# A nanobody and an anti-sigma factor antagonist, mutation by mutation

Our starting design was a nanobody that sat against its target, an anti-sigma factor antagonist from Alphaproteobacteria, using CDR2, CDR3 and part of its framework.

The target: MELHESTQDGVTIIAPKGNINRATSPELQARLGPMVEEGRSVVVDLSEAATVSSAGLRVMFIIAKAAGENSKFVLASPNEMVADILNVTGFASLITVKDDVESAISYVNSQ

The starting binder: QVQLVESGGGSVQAGGSLRLSCAASGVNIAKNVMGWFRQAPGKQREFVAAIIYPRDKTYYADSVKGRFTITRDNAKNTMYLQMDSLKPEDTAVYYCNADPFFWLPGDYDYWGQGTQVTVSS

Co-folded model of the target and the binder:
Amino acid sequence: MELHESTQDGVTIIAPKGNINRATSPELQARLGPMVEEGRSVVVDLSEAATVSSAGLRVMFIIAKAAGENSKFVLASPNEMVADILNVTGFASLITVKDDVESAISYVNSQ
Amino acid sequence: QVQLVESGGGSVQAGGSLRLSCAASGVNIAKNVMGWFRQAPGKQREFVAAIIYPRDKTYYADSVKGRFTITRDNAKNTMYLQMDSLKPEDTAVYYCNADPFFWLPGDYDYWGQGTQVTVSS
Repeated sequence: MELHESTQDGVTIIAPKGNINRATSPELQARLGPMVEEGRSVVVDLSEAATVSSAGLRVMFIIAKAAGENSKFVLASPNEMVADILNVTGFASLITVKDDVESAISYVNSQ
Repeated sequence: QVQLVESGGGSVQAGGSLRLSCAASGVNIAKNVMGWFRQAPGKQREFVAAIIYPRDKTYYADSVKGRFTITRDNAKNTMYLQMDSLKPEDTAVYYCNADPFFWLPGDYDYWGQGTQVTVSS
């Protein structure tokens, strides 16, 4: 799975490309888990995530729980289908989701 | 035990139509995000269409929008993909996917075995 990393205003941004599912999400967990355990705040830029499955959401929830109060874990820029999935599943009430990366960075830095 | 069985694949000339079916057992499609994916030889599996409970909102890949229509019949526990104006680039194995989005550990998305669609120019 392609994972693009950048930093903006002290915030790490990880942008997965393609499908976030059972086959691809272990790599996402292996990349992001250590970051949040070290206390780094992470924004996941979903703008190039074509789809997300329940296995993908489970991994993101595990990462969010690992971040706890030590760091922020925020999802940003879901496409319309992914946003609909996050809403109908109730996932958006469990993990912070922002419409764009700039809003996610502002959220992370205001806390 | 969950099973998804695709049918309706075959060979067709460009411009033709096919209708795929995905018959489900062991899962209630009305409570799942249902989707179609396809994989051409040497390419990654790509998203085609989805239908999302409870209001049956539909979503399509740009490459098929306006030509393909996803529907489901909850009484028959069957999902369909109507494929019109078929092009050679639509040639692929088409897979049915069902995802209940439960938060418990384990794998809860399910896949069919696939059905071949071949479009000749």

Residues are numbered sequentially along each chain, without an antibody scheme. Every structure was computed, as was every verdict on whether binding rose, fell or held steady; nothing was measured.

Let's walk across the interface. Framework residues Phe37 and Phe47 rested on the target's Thr51. In CDR2, Ile52 and Tyr59 lay along the target helix bearing Glu80, Met81, Asp84 and Ile85. In CDR3, Asp99 hydrogen-bonded to the target's Ser54, while Phe101 and Trp103 covered largely hydrophobic ground around its Leu57.

## I52L

After I52L, the binder was predicted to hold the target about as tightly as the starting design did. Leucine met the target's Asp84 and Ile85 just as isoleucine had, suggesting that either hydrophobic shape fitted. Isoleucine stayed.

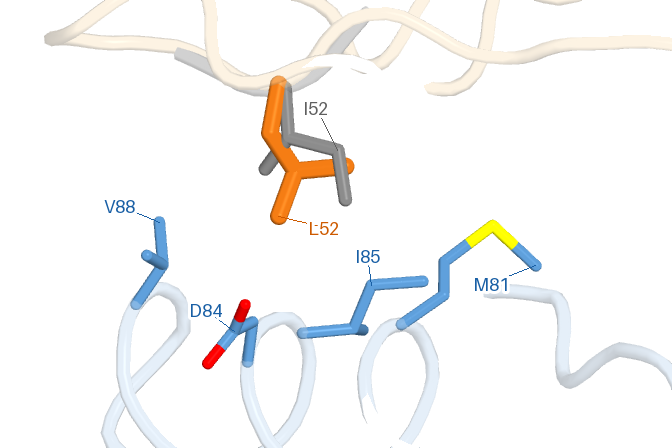
I52L near the target's Asp84 and Ile85, with the old side chain gray, the new one orange and target residues blue. These views use one predicted model apiece and draw its polar contacts as dashes; the text counts only contacts that most of the models share.

## Y53F+Y59I

With Y53F+Y59I, affinity was expected to fall sharply. The binder's Tyr53 had only grazed the target, whereas Tyr59 had lain against the target's Glu80, Met81 and Asp84, hydrogen-bonding to the last. An isoleucine side chain cannot make that bond, but the mutant could not be placed reliably, so we cannot blame either mutation alone.

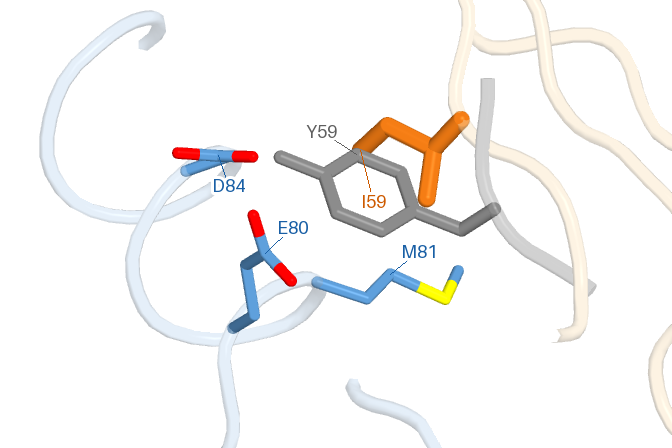
Y59I beside the target's Glu80, Met81 and Asp84.

## W103F+D109E

Judged against the starting design, the W103F+D109E mutant's modelled hold was firmer. Trp103 had touched the target's Leu57, Phe61, Phe91 and Leu94, and the smaller phenylalanine kept only Leu94. But where Asp109 had hardly reached the target, Glu109 settled against its Asn21, Arg22 and Ser53, hydrogen-bonding to Ser53 and the Arg22 backbone. Glutamate's extra reach plausibly helped, though neither mutation was tested alone. Both were carried forward.

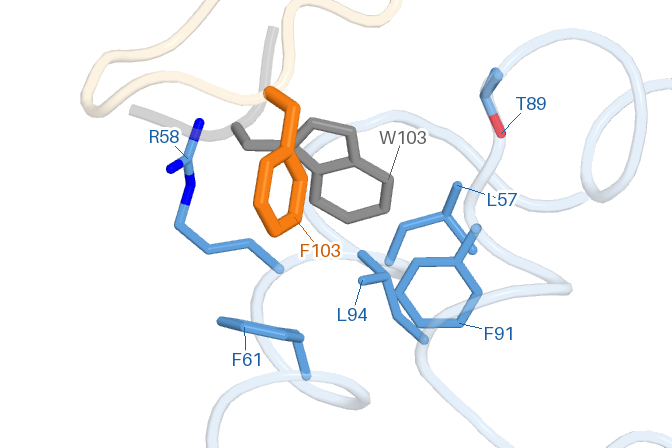
W103F among target residues including Leu57, Phe61, Phe91 and Leu94.

## I52D

After I52D, the binder was predicted to hold on far more loosely than the best design so far. Ile52 had leaned on the target's Ile85, while aspartate found no lasting partner. A new salt bridge from the binder's Lys57 to the target's Asp84 did not compensate. Since leucine had been tolerated, this spot probably needed a hydrophobic side chain, and a negative charge near Asp84 may have added repulsion.

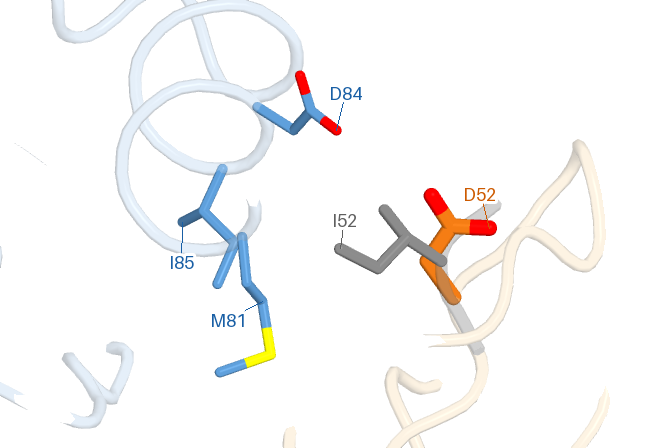
I52D near the target's Met81, Asp84 and Ile85.

## G106E

With G106E, computed affinity decreased. Gly106 had made a backbone hydrogen bond to the target's Arg58, and glutamate kept no stable contact, despite its complementary charge. Perhaps the loop needed glycine's flexibility.

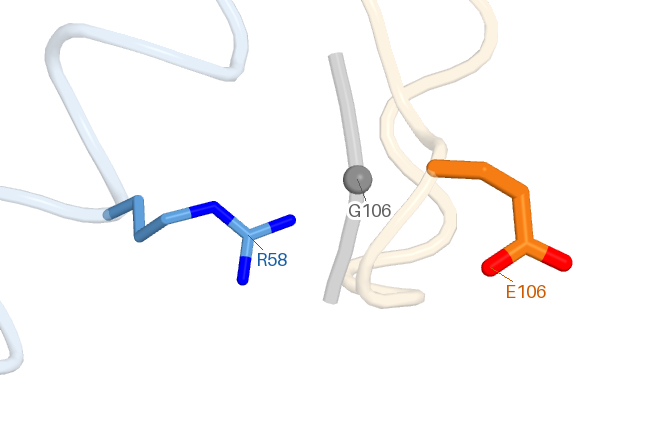
G106E and the target's Arg58.

## F102D

Against the best design so far, the F102D mutant's predicted grip was firmer, and the mutation was kept. Phenylalanine had only brushed the target's Arg58, and aspartate had no persistent contact, so direct interactions don't explain the gain. The loop may have resettled: the binder's Phe103 and Tyr108 picked up the target's Leu57 and Arg22, respectively, while its Phe101 left the target's Val52 and its Asp107 lost a salt bridge to Arg22.

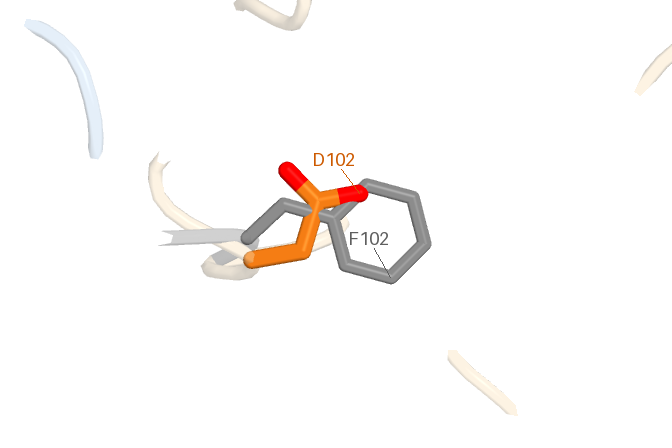
F102D, with no target residue near enough to draw.

## P54A+R55I

After P54A+R55I, the binder was predicted to hold on more tightly still. Position 54 made no consistent contact before or after. Arg55 had made none either, but isoleucine nestled against the target's Asp84 and Val88. The binder's Lys57 also gained a salt bridge to Asp84, and its Phe37 reached the target's Asn19. Added hydrophobic contact may have helped, as may freeing the backbone from proline. Both mutations went forward.

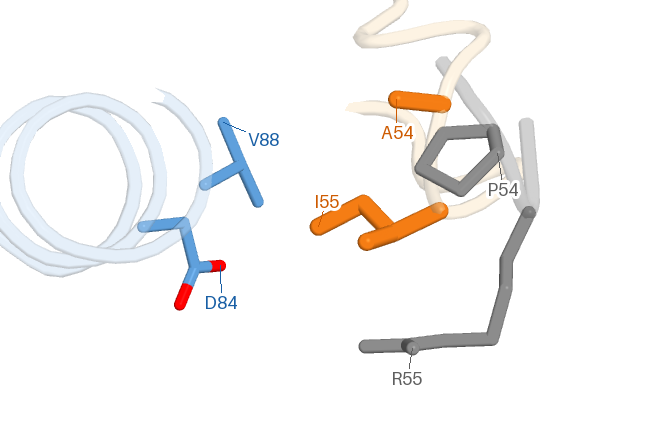
P54A+R55I by the target's Asp84 and Val88.

## Y59T

With Y59T, affinity was expected to drop steeply. Tyrosine had spanned the target's Glu80, Met81 and Asp84; threonine reached only Met81, and the hydrogen bond to Asp84 disappeared. Its hydroxyl apparently sat on too short a side chain.

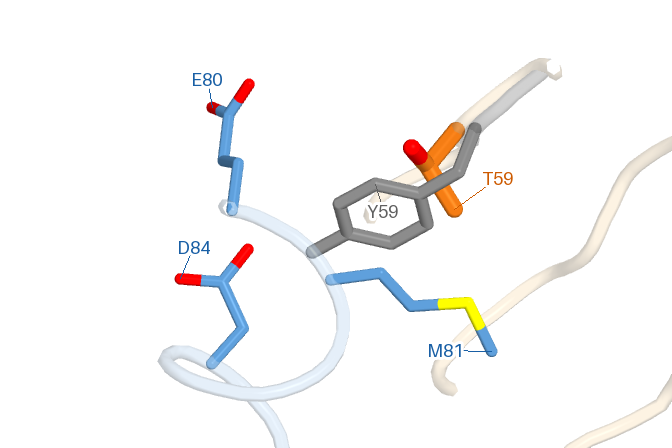
Y59T beside the target's Glu80, Met81 and Asp84.

## Y59S

Compared with the best design so far, the Y59S mutant's modelled hold was much looser. Serine likewise retained only the target's Met81. We can infer that tyrosine's ring both covered the helix and delivered the hydroxyl to its partner.

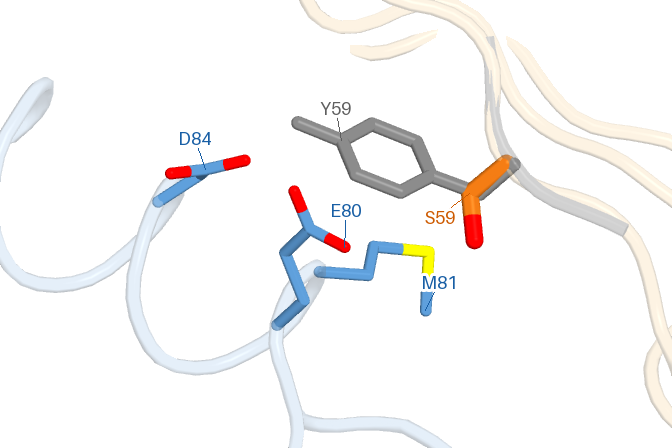
Y59S beside the target's Glu80, Met81 and Asp84.

## Y108Q+E109Y

After Y108Q+E109Y, the binder was predicted to hold on more loosely. Tyr108 had rested on the target's Arg22, Ala55 and Arg58, and glutamine let them go. Tyr109 touched the target's Ser53 but lacked glutamate's hydrogen bonds. Either loss could have mattered, and a restored salt bridge between the binder's Asp107 and the target's Arg22 was not enough.

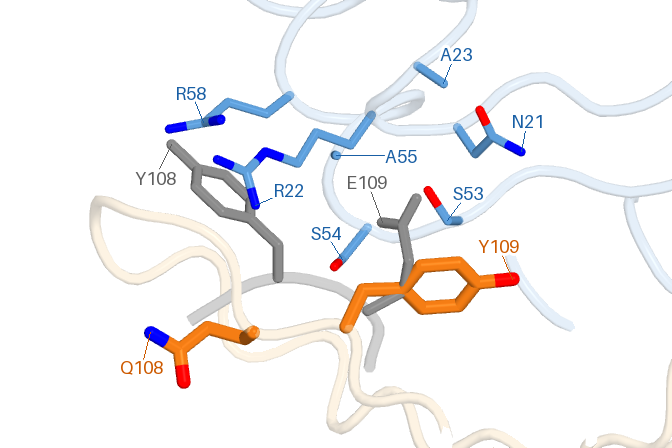
Y108Q+E109Y with target residues including Arg22, Ser53, Ala55 and Arg58.

## Y59N+D102W

With Y59N+D102W, computed affinity fell a long way. Asparagine, like threonine and serine, kept only the target's Met81. Trp102 merely skimmed the target's Ser54, and neighbouring binder residue Phe103 came away from Ser54 and Leu57. Losing tyrosine could account for the fall, although tryptophan may have contributed.

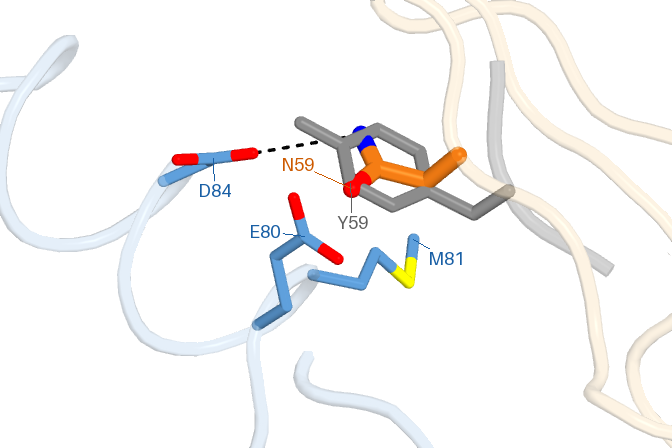
Y59N beside the target's Glu80, Met81 and Asp84.

## Y108F

Judged against the best design so far, the Y108F mutant's predicted hold was neither firmer nor looser. The ring lost the target's Ala55 but still lay against its Arg22 and Arg58, so the hydroxyl seemed dispensable. Tyrosine remained in place.

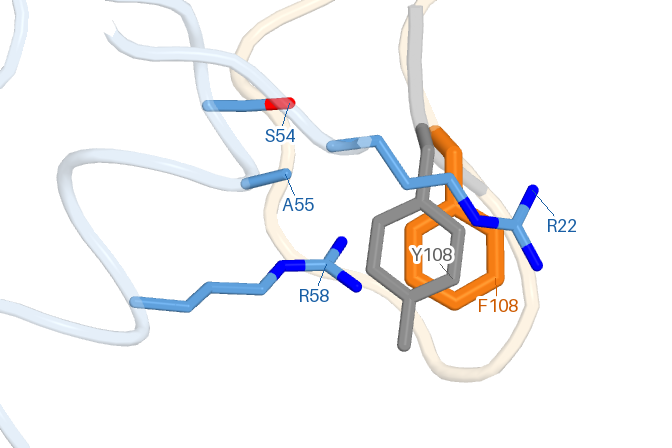
Y108F near the target's Arg22, Ala55 and Arg58.

## E109Q

After E109Q, the binder was expected to hold the target less tightly. Glutamine still touched the target's Ser53, but lost Asn21, Arg22 and the hydrogen bonds. Because it is nearly glutamate's size, reach alone seemed insufficient. Recall that the shorter aspartate had scarcely made contact: the site probably needed both length and a carboxylate.

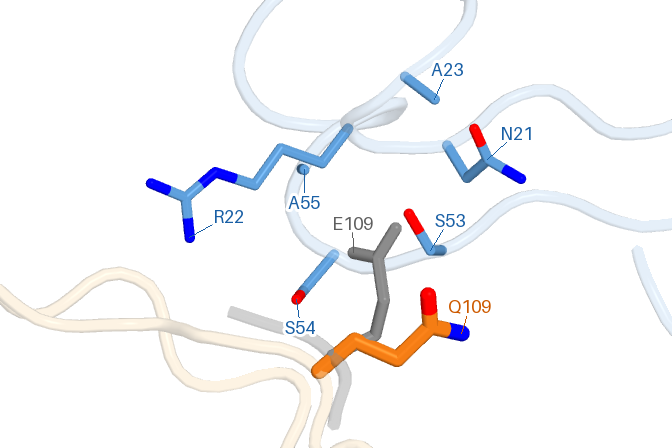
E109Q near the target's Asn21, Arg22 and Ser53.

## I55M+F103Y

With I55M+F103Y, predicted affinity declined. Methionine preserved isoleucine's contacts with the target's Asp84 and Val88, whereas Tyr103 gave up phenylalanine's seat on the target's Ser54, Leu57 and Arg58. That points toward a poorly accommodated hydroxyl, without clearing methionine.

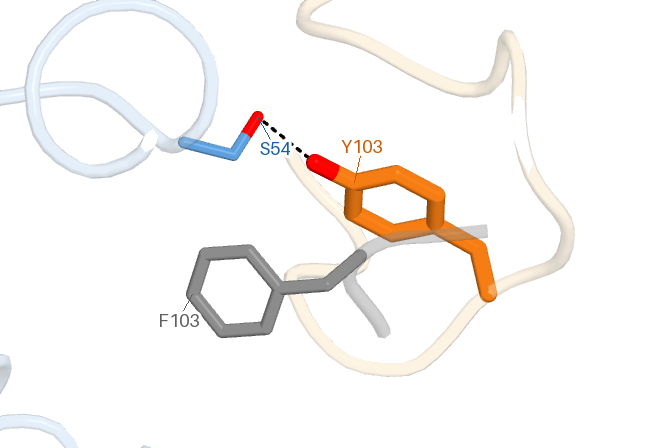
F103Y near the target's Ser54, with the old binder laid onto the new pose.

## K57H+P105E

Next to the best design so far, the K57H+P105E mutant's computed grip was looser. Lys57 had formed salt bridges with the target's Glu80 and Asp84, which histidine, shorter and mostly uncharged, hardly reached. Position 105 only grazed the target's Arg58 either way. The lost bridges were a likely cause, but other CDR3 contacts shifted too, so replacing proline may have mattered.

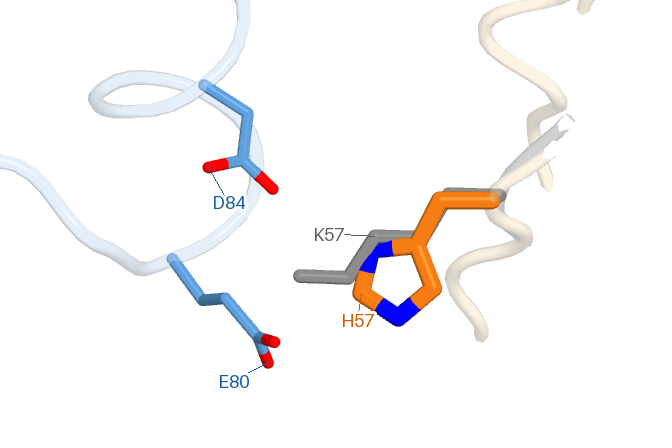
K57H by the target's Glu80 and Asp84.

## L104G+Y108D

After L104G+Y108D, the binder was predicted to hold on about as tightly as the best design so far. Gly104 kept leucine's backbone hydrogen bond to the target's Arg58. Asp108 replaced the ring's contacts on the target's Arg22 and Arg58 with salt bridges, and added a backbone hydrogen bond to its Ser54. Charge pairing seemingly stood in for aromatic contact, at least alongside Gly104. Neither mutation was adopted.

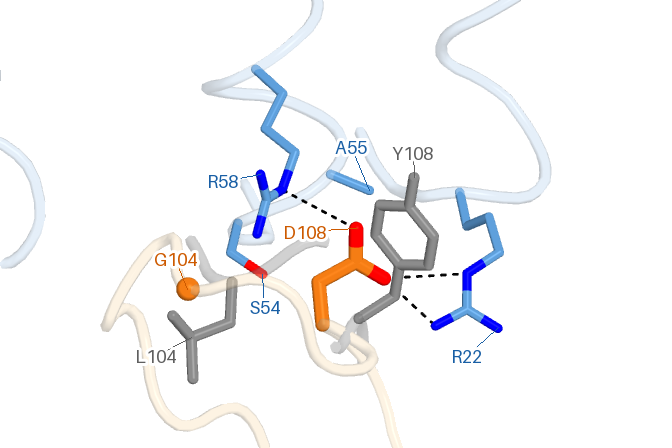
L104G+Y108D with the target's Arg22, Ser54, Ala55 and Arg58.

## K57R

With K57R, affinity was expected to stay roughly put. Arginine reproduced lysine's salt bridges to the target's Glu80 and Asp84, suggesting that either long, positive side chain would serve. Lysine was retained.

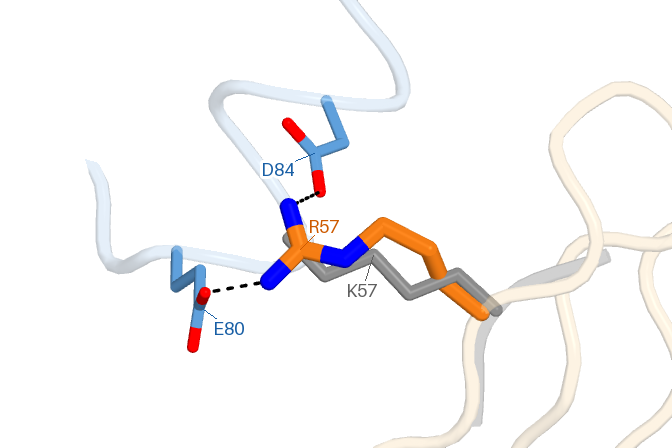
K57R by the target's Glu80 and Asp84.

## P54A+R55I+F102D+W103F+D109E

These mutations together made the best design overall, with a confidently modelled interface and far better predicted binding than we began with.

The final binder: QVQLVESGGGSVQAGGSLRLSCAASGVNIAKNVMGWFRQAPGKQREFVAAIIYAIDKTYYADSVKGRFTITRDNAKNTMYLQMDSLKPEDTAVYYCNADPFDFLPGDYEYWGQGTQVTVSS

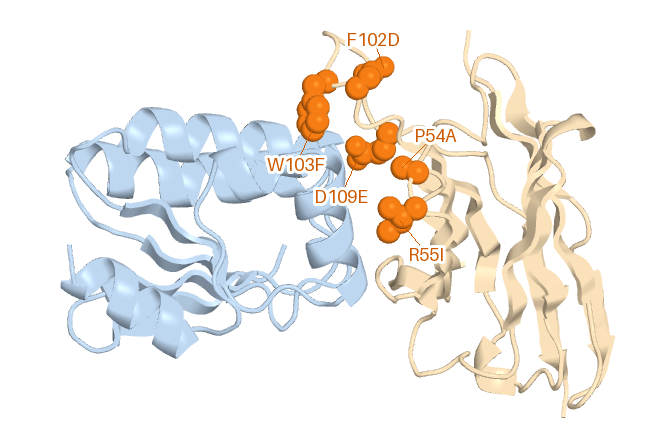
The final complex, with the target pale blue, the binder pale orange and side chains that differ from the start as orange spheres.

So what did this target want? Along its helix from Glu80 to Thr89, the predictions favored a binder with tyrosine at 59, isoleucine or leucine at 52, a long positive side chain at 57 and, less certainly, a hydrophobic one at 55. Around the target's Arg22, Ser53 and Arg58, they favored glutamate at binder position 109, glycine at 106 and probably phenylalanine at 103, with aspartate at 102 apparently helping indirectly. Position 108 accepted an aromatic ring or, alongside Gly104, aspartate. The binder's Phe37, Arg45, Phe47, Asp99 and Phe101 also carried the interface, but were never varied.

Above all, the predictions favored avoiding short side chains at binder position 59 and a negative charge at 52, and after those, glutamate at 106 or the loss of the carboxylate at 109.